The binder, a nanobody, covered two helical stretches and their connecting loop on a YABBY protein C-terminal domain-containing protein from Agaricomycetes. This surface mixed acidic and basic side chains with a few nonpolar ones. All structures and binding effects described here were computed, and none was measured.

Target sequence: MAPTTTTKAATQKPAKKTKSTGGGGRKKLTPFNKFMQTEMQRLKEDEPDLQHKERFKLATANWKHAPENPKKVA

Starting nanobody: QVQLVESGGGLVQAGGSLRLSCAASGFTFSIFATAWFRRAPGKEREFVAAIYRIEDVTFYTDSVKGRFTISRDHAKNTVSLQMNSLRPEDTAVYYCATKGYGTGYSYWGQGTRVTVSA

Residues were numbered sequentially along each chain, without an antibody numbering scheme. Initially, the binder's framework residues Phe37 and Phe47 rested against target Asp49. CDR2 spanned the target from Glu47 to His65, while CDR3 met target Arg42, Asp46 and Glu47. This design served as the first lead.

Phe59→Tyr, in CDR2, was predicted to be severely damaging. The phenylalanine had lain against target Leu50, Glu54 and Lys57, and the tyrosine candidate could not be placed reliably. The site may have had little tolerance for an added polar hydroxyl.

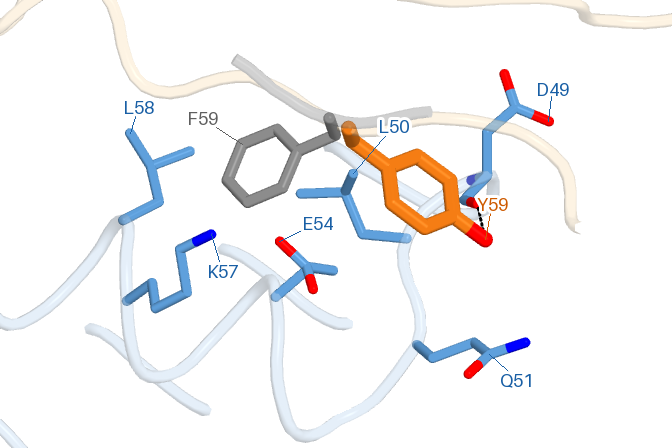
Phe59→Tyr near target Leu50, Glu54 and Lys57, with the old side chain in gray, the new one in orange and target residues in blue. Each close-up shows one of several predicted models, with close polar atoms joined by dashes; the text goes by what most predictions agree on, which may be fewer bonds.

Gly102→Arg, in CDR3, ranked higher and became the current lead. Glycine had only grazed target Asp46, whereas arginine lay against target Arg42. Binder Lys99 also gained packing against target Glu47, and binder Tyr101 a backbone hydrogen bond to target Arg42. These additions may have outweighed the cost of bringing two positive charges together.

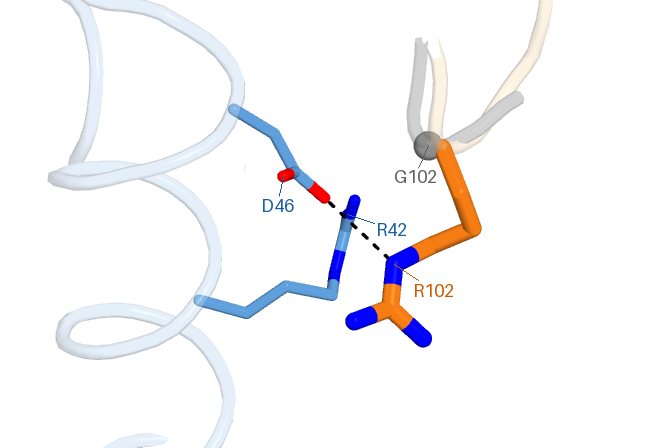
Gly102→Arg beside target Arg42 and Asp46.

In CDR1, Ala33→Gly gave a large predicted loss. Neither residue held a lasting target contact. Elsewhere, binder Ile54 left target Ala61 and His65, binder Arg53 engaged that histidine, and binder Lys99 lost its packing on target Glu47. The alanine perhaps helped hold the neighboring loops in position.

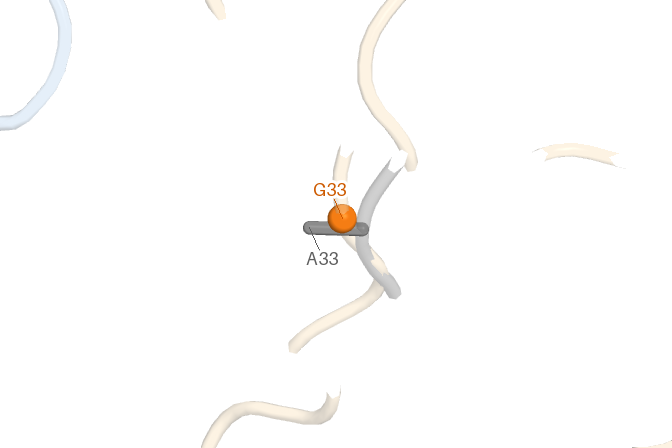
Ala33→Gly, with no target residue near enough to be drawn.

The CDR3 candidate Lys99→Arg ranked far lower than the current lead. Lysine had leaned on target Glu47 and formed a salt bridge with it, but arginine yielded no dependable complex. Since the charge was retained, the bulkier guanidinium group probably fitted poorly.

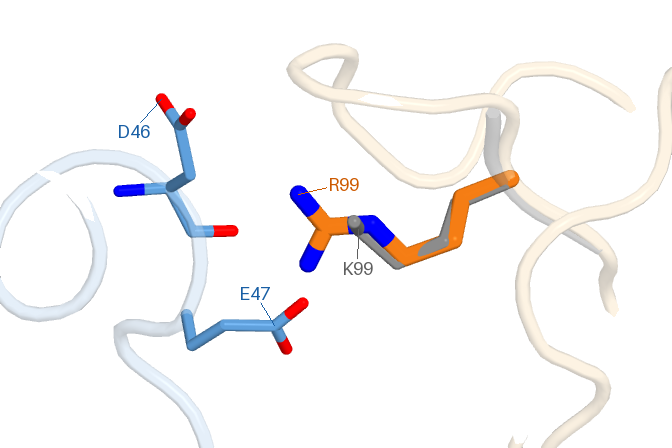
Lys99→Arg overlaid on the earlier design's pose, near target Asp46 and Glu47.

Arg102→Asn was predicted to be tolerated, leaving the current lead unchanged. Asparagine only brushed target Arg42 and Asp46, giving up both the packing against Arg42 and the nearby like charge. The two effects may have roughly cancelled.

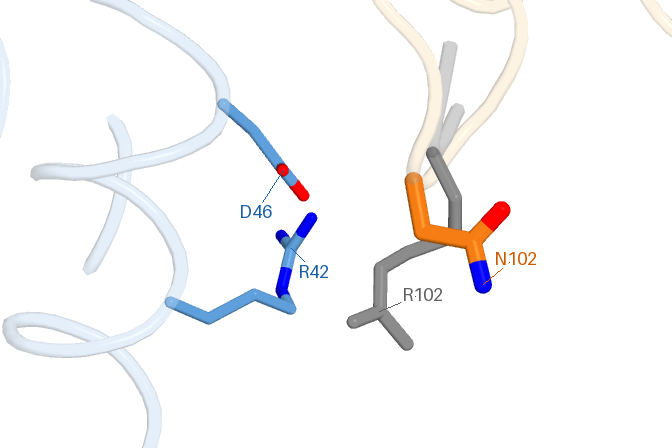
Arg102→Asn beside target Arg42 and Asp46.

Ile54→Val, in CDR2, was predicted to be advantageous and was carried forward. Isoleucine had touched target Ala61 and His65, while valine sat against Ala61 and Asn62. Shorter by one carbon but still branched and nonpolar, it plausibly fitted this helix face more comfortably.

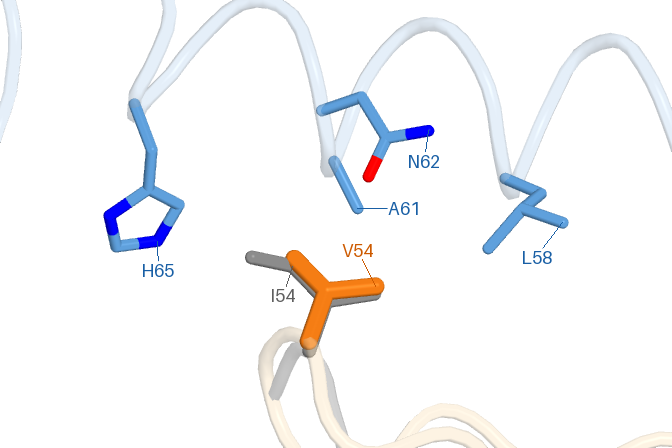
Ile54→Val among target Leu58, Ala61, Asn62 and His65.

The CDR1 substitution Phe29→Ser was predicted to be harmless, and the current lead stayed in place. Neither side chain engaged the target consistently, which likely explained the indifference.

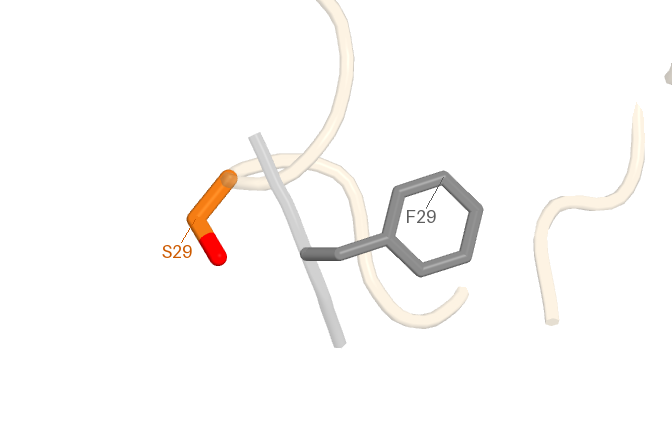
Phe29→Ser, with the old binder overlaid on the new pose and no target residue within drawing range.

Lys99→Tyr was predicted to be very harmful. It removed the charge that had paired with target Glu47, and no trustworthy binding arrangement emerged. Together with the arginine result, this suggested a need for both positive charge and a slender side chain.

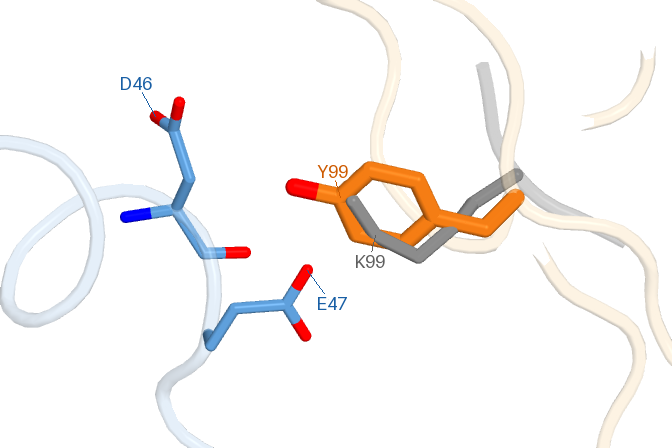
Lys99→Tyr overlaid on the earlier design's pose, near target Asp46 and Glu47.

With Glu55→Asn in CDR2, the candidate ranked much lower. Glutamate had formed a salt bridge with target Lys64 and a hydrogen bond to His65. Asparagine merely skimmed these residues and target Ala61, apparently lacking the reach and charge to hold them.

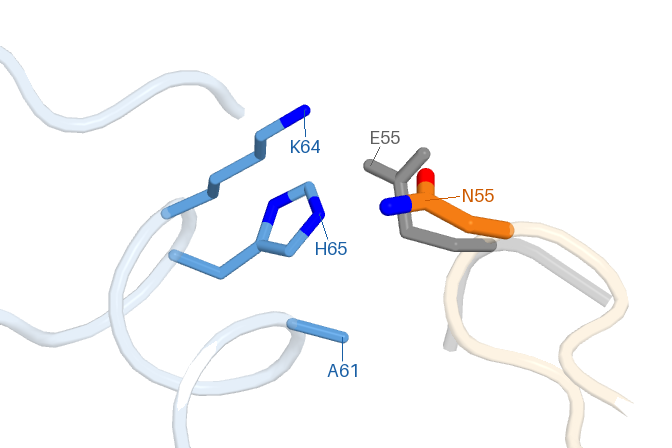
Glu55→Asn near target Ala61, Lys64 and His65.

Phe29→Ser and Gly104→Arg together produced a predicted gain, and both entered the current lead. Ser29 still made no stable contact. In CDR3, where Gly104 had made none either, arginine formed a salt bridge with target Glu45, hydrogen-bonded to its backbone and rested on target Asp46. Binder Tyr101 gained a hydrogen bond to target Glu39, although binder Tyr52, Val57 and Arg102 lost contacts with target Leu50, Lys57 and Asp46, respectively. Because Phe29→Ser alone had been neutral, the benefit probably came from arginine reaching this acidic helix end.

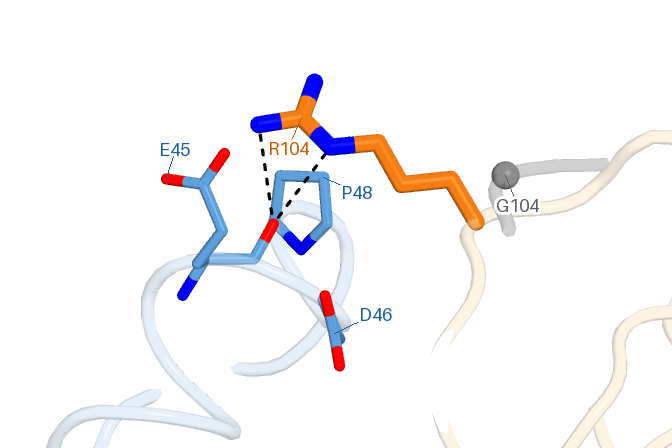
Gly104→Arg near target Glu45, Asp46 and Pro48.

Combining Glu55→Tyr with Tyr105→Arg brought a steep predicted loss. Binder Glu55 had paired with target Lys64, while Tyr105, in CDR3, had scarcely reached target Asp49. The candidate had no reliable placement. Losing the salt bridge was a plausible contributor, but the two substitutions could not be judged separately.

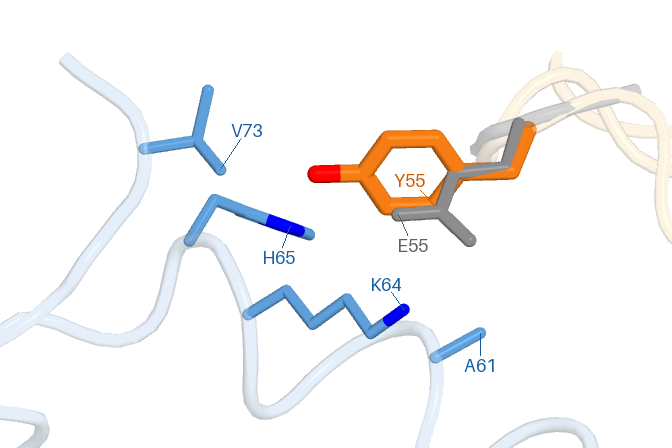
Glu55→Tyr near target Ala61, Lys64 and His65.

On its own, Tyr105→His was predicted to be highly damaging. The faint contact with target Asp49 disappeared, which seemed too little to explain the result. Binder Arg102 and Arg104 gained salt bridges, but binder Tyr101 lost its hydrogen bond to target Glu39 and its backbone bond to Arg42, and binder Lys99 lost packing on target Glu47. Tyr105 may therefore have supported the shape of CDR3.

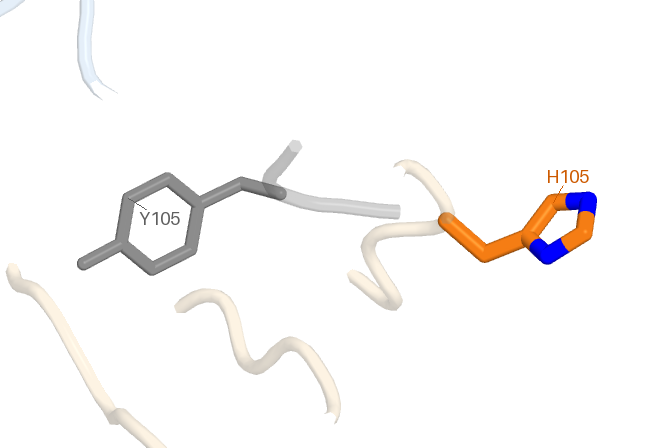
Tyr105→His, with the old binder overlaid on the new pose and no target residue close enough to show.

Phe59→His ranked far below the current lead, in which the phenyl ring nestled among target Leu50, Glu54, Lys57 and Leu58. Histidine gave no convincing complex. Its smaller, more polar ring presumably matched the leucines and the aliphatic stems of the charged residues poorly.

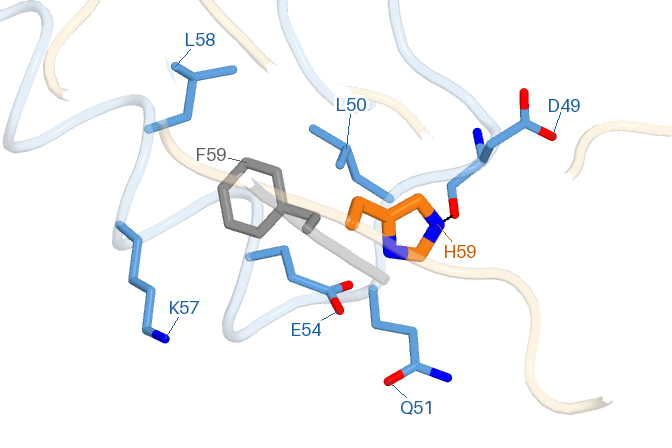
Phe59→His among target Leu50, Glu54, Lys57 and Leu58.

At the same position, Phe59→Asn was predicted to be strongly harmful. Asparagine hydrogen-bonded to the backbone of target Asp49 and still touched Leu50 and Glu54, but no longer Lys57 or Leu58. Among other shifts, binder Phe37 came off target Asp49. All three replacements at position 59 added polarity, suggesting that a nonpolar ring was worth more here than a hydrogen bond.

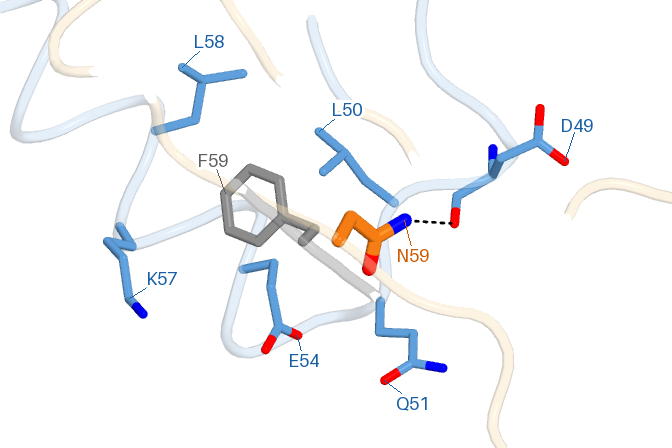
Phe59→Asn among target Asp49, Leu50, Glu54, Lys57 and Leu58.

Tyr52→Arg, in CDR2, led to a large predicted loss. Tyrosine had hydrogen-bonded to target Glu47 while lying against both that residue and Leu58, whereas the arginine candidate's position was uncertain. Although complementary to glutamate in charge, arginine probably could not reproduce the ring's fit.

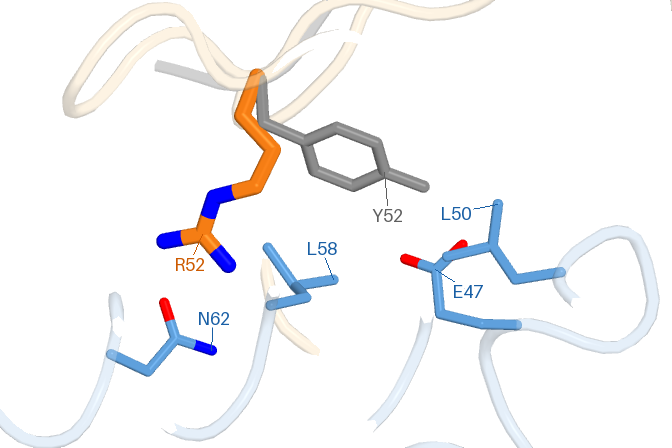
Tyr52→Arg overlaid on the earlier design's pose, near target Glu47, Leu50 and Leu58.

Arg102→Lys ranked about level with the current lead and was not retained. Lysine lay against target Arg42, binder Val57 regained contact with target Lys57, and binder Tyr101 lost a hydrogen bond to target Arg42. As with asparagine, the result suggested that the guanidinium group was dispensable at this position.

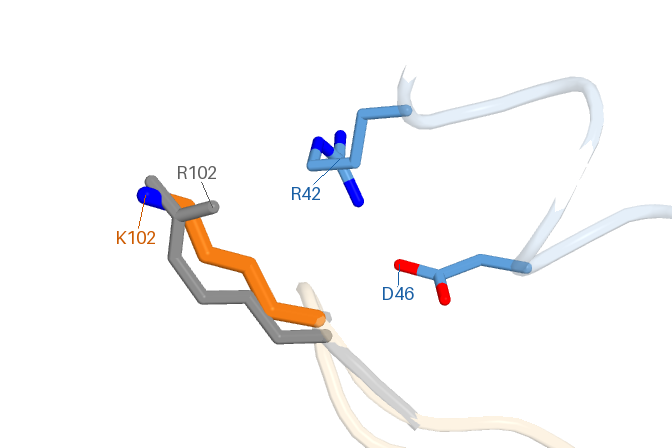
Arg102→Lys beside target Arg42 and Asp46.

The best design overall carried Phe29→Ser, Ile54→Val, Gly102→Arg and Gly104→Arg. It ranked far higher than the starting nanobody, and its interface was predicted with confidence.

Final nanobody: QVQLVESGGGLVQAGGSLRLSCAASGFTSSIFATAWFRRAPGKEREFVAAIYRVEDVTFYTDSVKGRFTISRDHAKNTVSLQMNSLRPEDTAVYYCATKGYRTRYSYWGQGTRVTVSA

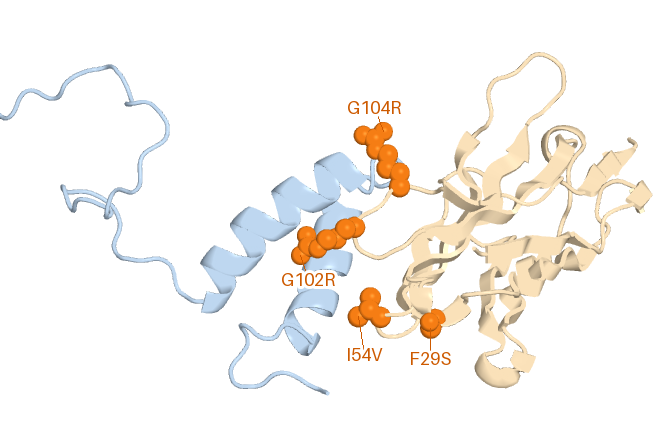
The whole final complex, with the target in pale blue, the binder in pale orange and the side chains that differ from the start as orange spheres.

Taken together, the predictions favored a binder with aromatic residues at the center and matched charges around them. Binder Phe59 supplied a nonpolar ring against target Leu50 and Leu58, and binder Tyr52 bridged target Glu47 and Leu58. The preferred charge pairs were binder Lys99 with target Glu47, binder Arg104 with target Glu45, and binder Glu55 with target Lys64. Binder Phe37, Phe47 and Tyr101 also carried the interface, but were never varied. On the binder, valine was favored over isoleucine at position 54, while position 102 accepted arginine, lysine or asparagine, with arginine ranking above glycine. The predictions argued against adding polarity at binder position 59, enlarging Lys99, neutralizing Glu55 or trading Tyr52 for a positive charge. They also favored keeping binder Ala33 and Tyr105, despite their having little or no contact with the target.